Side-chain replacements in a nanobody against LSm3

The nanobody covered a surface of U6 snRNA-associated Sm-like protein LSm3 built mostly from beta strands, with hydrophobic side chains lying among charged ones. All structures and outcomes here were computed, so experiments might show different binding effects.

Target sequence: MADETEQVPAINVKEPLDLIRLSLDERIYVKMRNERELRGRLHAYDQHLNMVLGEAEETVTTVEIDEETYEEVYRTTKRNISMLFVRGDGVILVSPPSMRAPI

Starting nanobody: QLQLVESGGGLVQAGGSLRLSCTASGSTLAIGWFRQGPGKEREFVASIFWSSGSTYYADSVKGRFTISRDNAKNTLYLQMNSLKSEDTAVYYCAATAGGGPVGEFDHWGKGTRVTVSS

Numbering runs sequentially along each chain, without an antibody scheme, and every replacement was in the binder. At the start, binder P101, G103 and F105 in the CDR3 loop made backbone hydrogen bonds with target R87, F85 and M83, respectively. Each candidate was built on the best design so far, the incumbent.

The first candidate was S54Q+G100L. S54 in CDR2 had only grazed target D46, as G100 had target R87. Predicted binding deteriorated sharply versus the starting design, which stayed the incumbent. No reliable pose emerged, and such faint original contacts did not explain the loss.

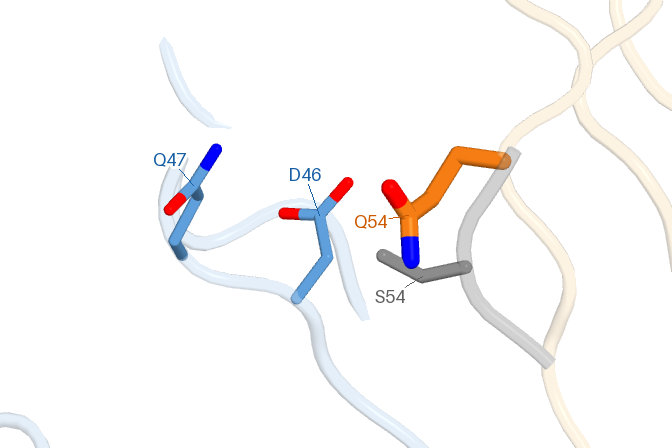
S54Q beside target D46 and Q47, with the old side chain gray, the new one orange and target residues blue. Only one of the repeated predictions is pictured each time, with dashes for its possible hydrogen bonds; the discussion ignores those that don't recur across predictions.

T96R changed a CDR3 threonine that brushed target F85. With this replacement the modelled complex weakened, and threonine stayed. The variant could not be placed with confidence, so a poor fit for the long, charged arginine was only a possible explanation.

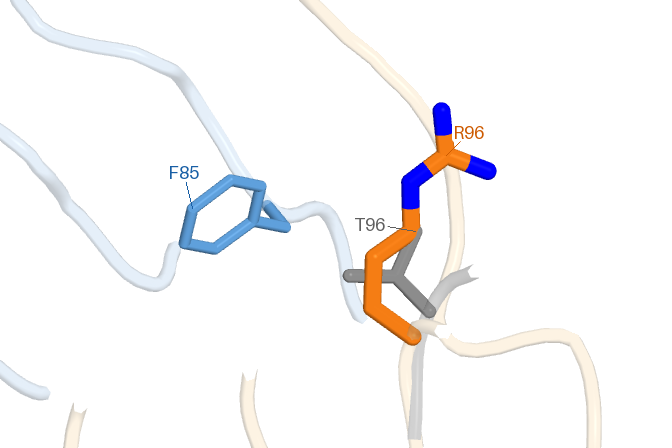
T96R near target F85.

G103L added a side chain to the glycine whose backbone paired with target F85. The variant was expected to bind more tightly and became the incumbent. Leucine kept the hydrogen bond and also packed against F85, although binder V102 lost contact with target V86. Covering more of the aromatic side chain probably supplied the gain.

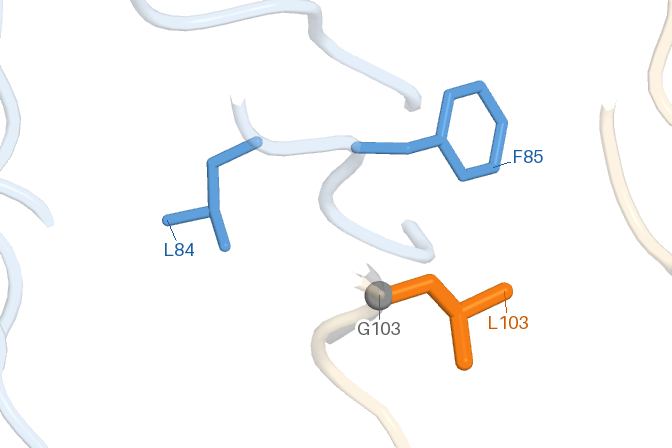
G103L beside target L84 and F85.

Next came S54K+E104M. S54 lay at the fringe of target D46, while E104 now formed a salt bridge with target R79 and rested on I81. The pair was predicted to make a much looser binder and was dropped. There was no dependable pose to inspect. Methionine cannot form that salt bridge, a plausible cost, but the lysine may also have contributed.

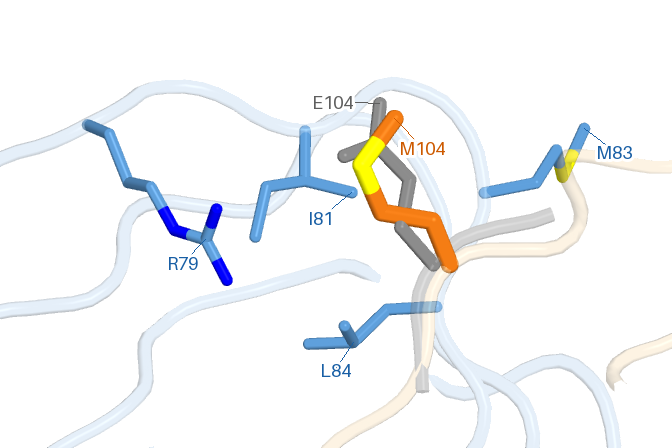
E104M with target R79, I81, M83 and L84.

In P101A+V102A, the proline had paired with the backbone of target R87, and the valine had nestled against target R36, L38 and L84. Computed binding fell below that of the incumbent, which stood. A101 preserved the backbone bond, but A102 only skimmed its surroundings, and binder Y56 lost a hydrogen bond to target D46. Alanine may have been too small for the valine's site.

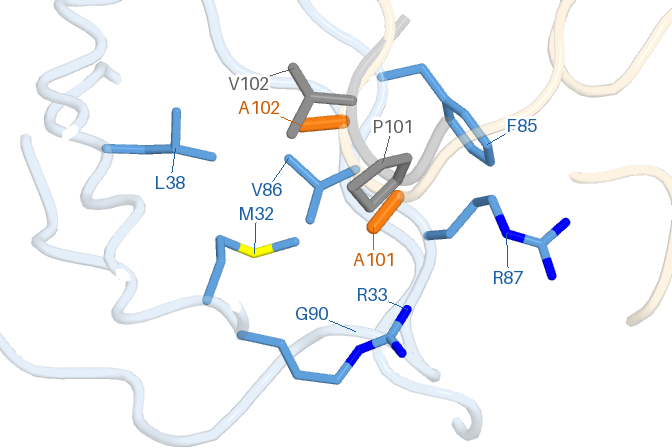
P101A+V102A among target M32, R33, L38, V86 and R87.

L103I+E104H altered the leucine on target F85 and the glutamate bridging to target R79. Owing to these replacements, the modelled complex weakened greatly, and neither was kept. I103 held the backbone bond and touched target F85 and R87, while H104 touched I81 without the salt bridge. The pose shifted, taking binder F44 off target A44 and V52. Either the lost charge or isoleucine's branching near the backbone could have been responsible.

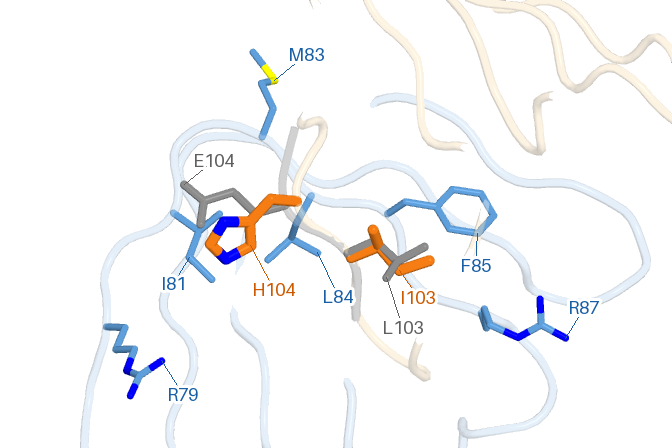
L103I+E104H with target R79, I81, F85 and R87.

Y56W+F105L exchanged two aromatics. Y56 had hydrogen-bonded to target D46 and N50 and touched F85, while F105 had lain across target M83, L84 and F85. The variant was expected to bind more weakly and was set aside. W56 contacted target L24, A44 and Y45 and bonded to the H43 backbone instead. L105 kept its backbone bond but no longer reached target F85. The new contacts apparently did not repay those given up.

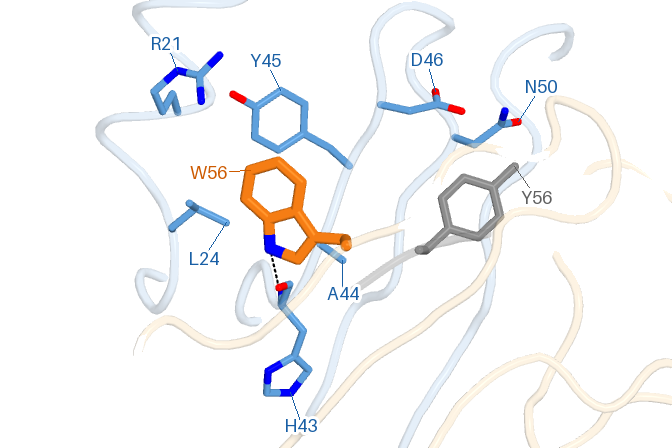
Y56W near target L24, H43, A44, Y45, D46 and N50.

P101D+L103V involved the residues paired with the backbone of target R87 and F85. It gave a looser binder in the prediction, leaving the incumbent in place. Both backbone bonds survived, and D101 gained a salt bridge to target R33 and contact with M32. The shorter V103, however, no longer packed against target F85, which may have outweighed those gains.

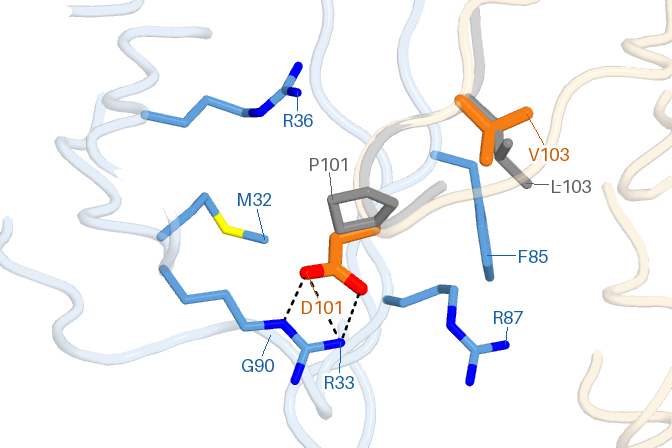
P101D+L103V with target M32, R33, F85 and R87.

S54I+Y56F removed two hydroxyls, from the serine grazing target D46 and the tyrosine bonded to target D46 and N50. Predicted binding deteriorated, and the pair was discarded. I54 leaned on D46, but F56 made only glancing contact with target H43, and binder F44 and W108 lost contact with target A44 and M83, respectively. Giving up polar bonds with little packing in return was a likely cost.

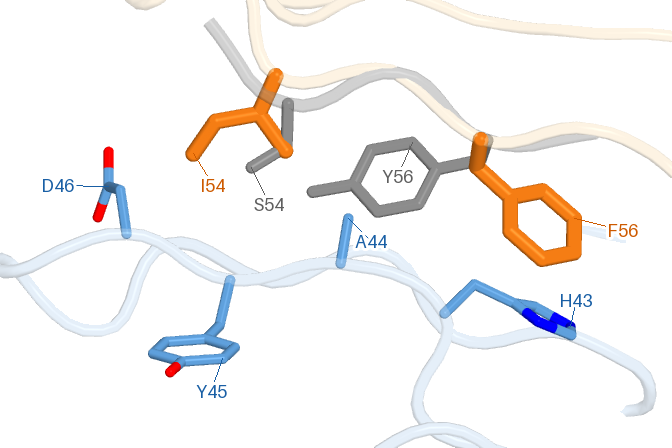
S54I+Y56F near target H43, A44, Y45 and D46, with the old binder laid onto the new pose.

Y56R+G100E put charges in place of that same tyrosine and the glycine brushing target R87. The computed complex became far weaker, so the incumbent remained. Although target D46 and R87 offered opposite charges nearby, no trustworthy pose was found, and the cause stayed unresolved.

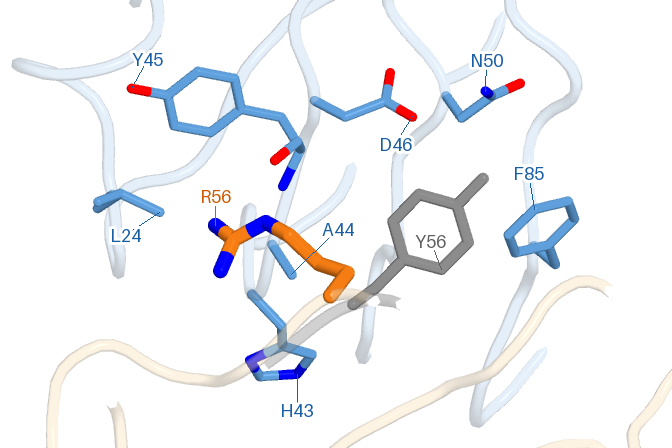
Y56R laid onto the earlier design's pose, near target Y45, D46, N50 and F85.

G100E+L103V combined replacements at the glycine beside target R87 and the leucine covering target F85. This candidate was expected to bind much more weakly and was not kept. Its placement was too uncertain to read contacts from. Lost glycine flexibility and a shorter side chain at 103 might both have mattered.

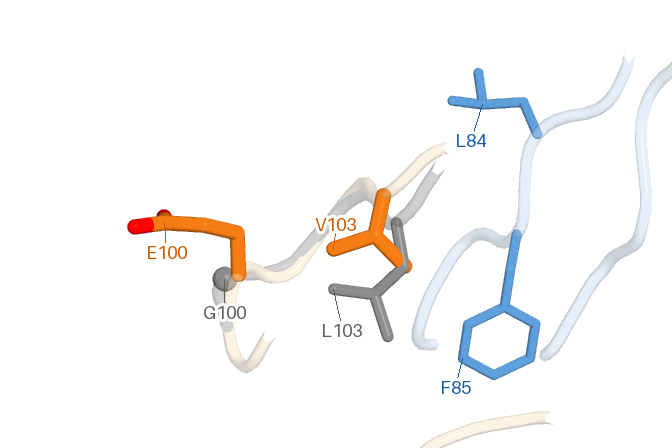
G100E+L103V with target L84 and F85.

G100E+V102P changed that glycine along with the valine against target R36, L38 and L84. It was predicted to make the nanobody a looser binder, and the incumbent stood. E100 found no lasting partner. P102 retained the valine's contacts and added target E58, but binder P101 traded its backbone bond with target R87 for one to R36, suggesting that the loop had been bent out of its pairing.

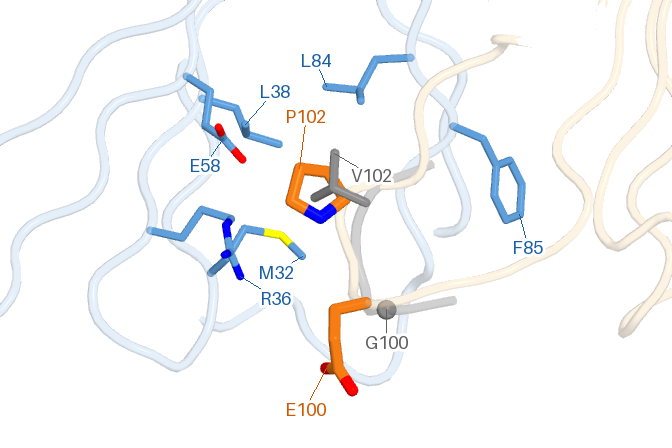
G100E+V102P near target R36, L38, E58 and L84.

G99D+D106S altered two CDR3 residues that had no persistent contact with the target. Predicted binding improved, and both replacements were carried forward. D99 formed a salt bridge with target R87, while S106 remained unengaged. Binder Y56 gained packing with target A44 and Y45 but lost its bond to N50, and binder F49 left target R87. The salt bridge was the likeliest benefit, though neither replacement was tested alone.

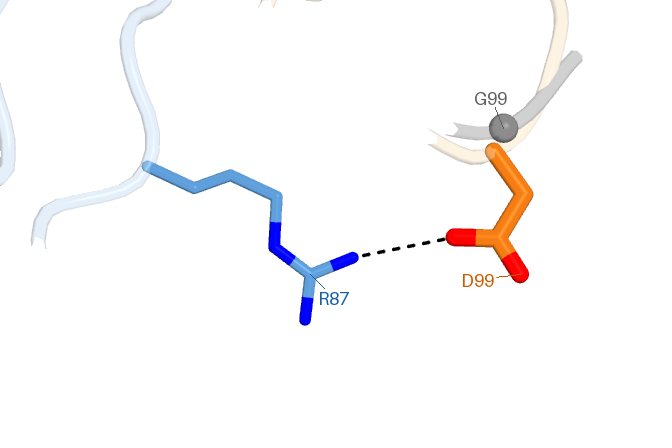
G99D beside target R87.

In A30I+F105V, the alanine had touched target F85 and the phenylalanine had spanned target M83, L84 and F85. The modelled complex weakened greatly, and both were reverted. I30 made no stable contact, and V105 kept only its packing and backbone bond with M83. As with leucine earlier, a smaller residue at 105 seemed unable to cover the strand, though the loss at 30 could have shared the blame.

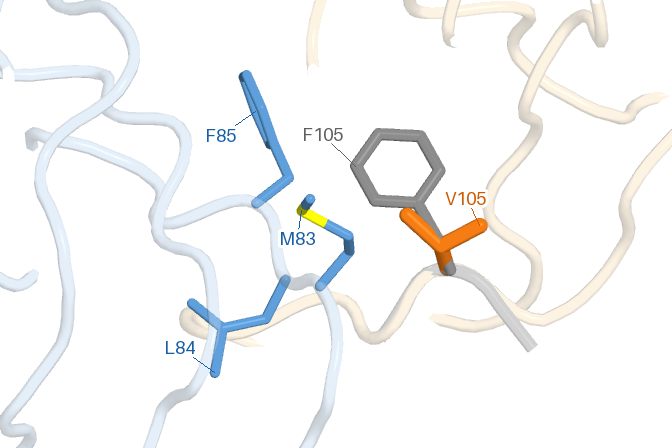
F105V against target M83, L84 and F85.

Y56T+L103W followed. Y56 by now contacted target A44, Y45, V52 and F85 and hydrogen-bonded to D46, while L103 touched target F85 and R87. The variant was expected to bind far more weakly and was rejected. W103 reached the same partners as leucine, but T56 merely brushed D46. Emptying the tyrosine's patch was a plausible cause, although the bulky tryptophan could not be cleared.

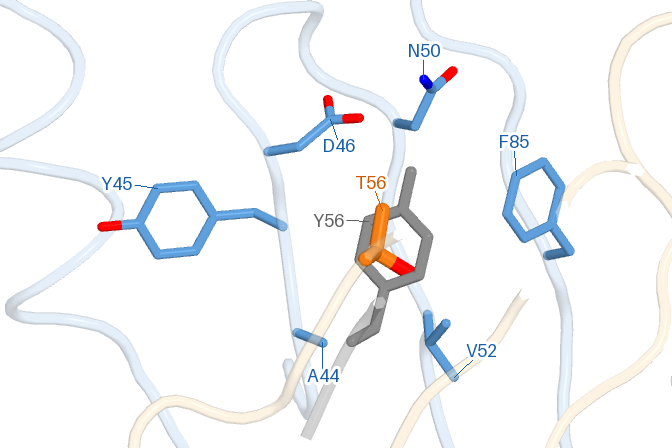
Y56T near target A44, Y45, D46, V52 and F85.

F49R+P101D replaced a phenylalanine resting on target F85 and the proline paired with target R87. The predicted result was neither appreciably tighter nor looser, so the incumbent was retained. R49 still touched F85 and bonded to target N50, and D101 formed salt bridges with target R33 and R87. But R49 also sat near target R87, and D101 near target D89, so repulsion between like charges may have cancelled the attractions.

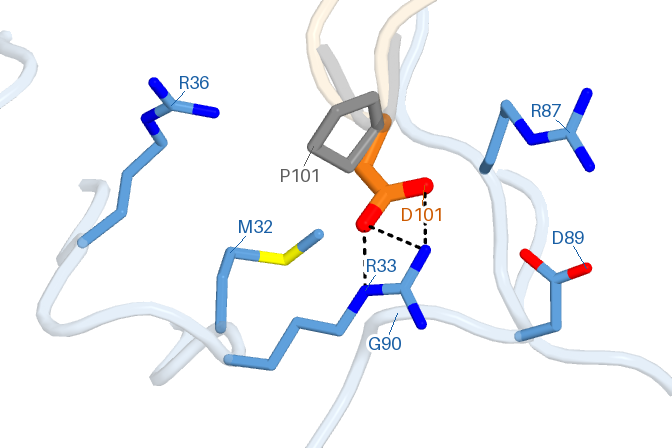
P101D among target R33, R36, R87 and D89.

Y56I+P101W revisited the tyrosine bonded to target D46 and the proline that held target R87 through its backbone alone. Computed binding improved, making this the incumbent. I56 lost the hydrogen bond but packed against target A44, Y45, D46 and M51. W101 kept the backbone bond, spread over target M32, R33, N34, R87, D89 and G90, and hydrogen-bonded to D89. The broad indole ring with its NH donor appeared to suit this partly polar site, but the pair did not separate the two contributions.

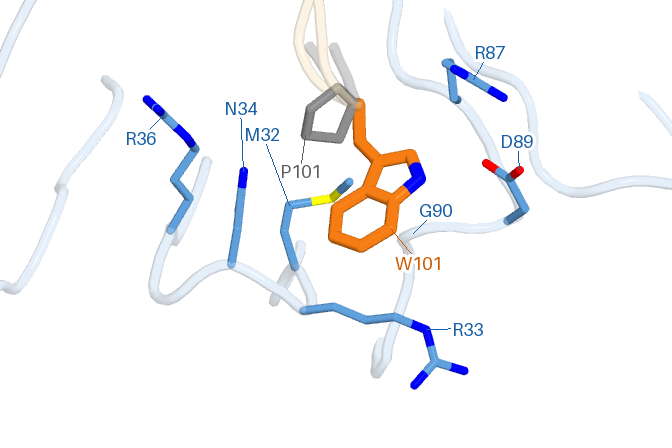
P101W among target M32, R33, N34, R87, D89 and G90.

S47F+W101Q changed a serine lightly touching target V52 and F85, together with that tryptophan. The modelled complex weakened, and neither was adopted. F47 packed against F85, while binder A30 lost its contact there and L103 left target R87. Q101 retained the bonds to target R87 and D89 but not the packing with M32, R33 and N34, hinting that tryptophan's surface mattered beyond its hydrogen bond.

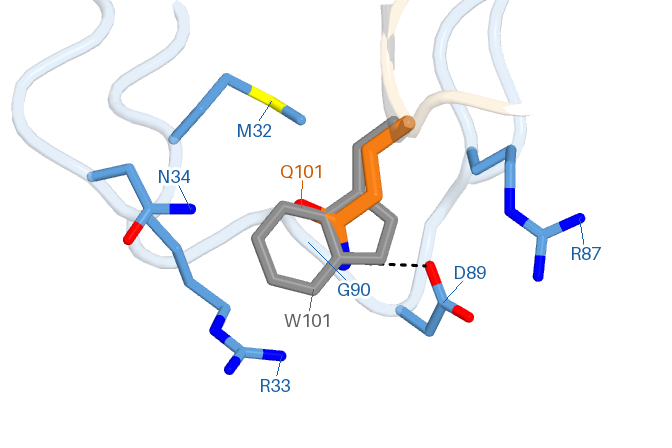
W101Q with target M32, R33, N34, R87, D89 and G90.

The best design overall was therefore Y56I+G99D+P101W+G103L+D106S. It was predicted to bind far better than the start, with a confidently modelled interface.

Final sequence: QLQLVESGGGLVQAGGSLRLSCTASGSTLAIGWFRQGPGKEREFVASIFWSSGSTIYADSVKGRFTISRDNAKNTLYLQMNSLKSEDTAVYYCAATAGDGWVLEFSHWGKGTRVTVSS

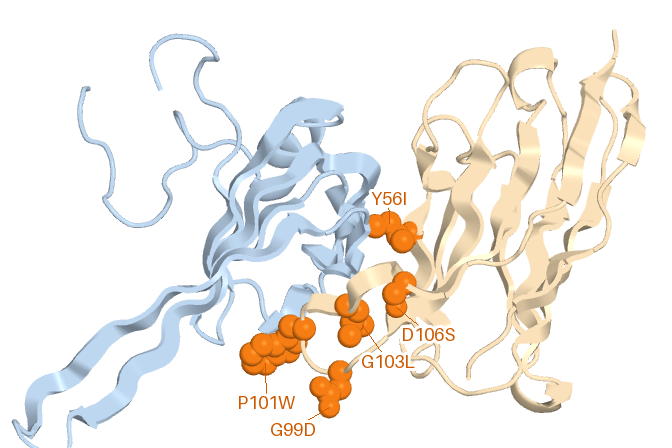
The whole final complex, with the target pale blue, the binder pale orange and side chains that differ from the start as orange spheres.

The predictions favored a binder whose CDR3 backbone paired with target M83, F85 and R87 while its side chains covered the surrounding surface. That meant a large aromatic at binder position 101, valine at 102, leucine at 103 and phenylalanine at 105, with only the leucine's benefit shown in isolation. Acidic residues suited 99 and 104, facing target R87 and R79. Outside the loop, binder position 56 did best with tyrosine or isoleucine against target A44, Y45 and D46, while binder A30 and F49 covered target F85, and binder F34 and W108 covered target M83.

The predictions argued against shrinking binder 102, 103 or 105, putting a small polar residue at 56, removing the acid at 104, introducing arginine at 96, or replacing S54 or G100. Apart from T96R, those warnings rested on paired replacements. Added charge looked most useful where it reached an opposite charge without a like one close by.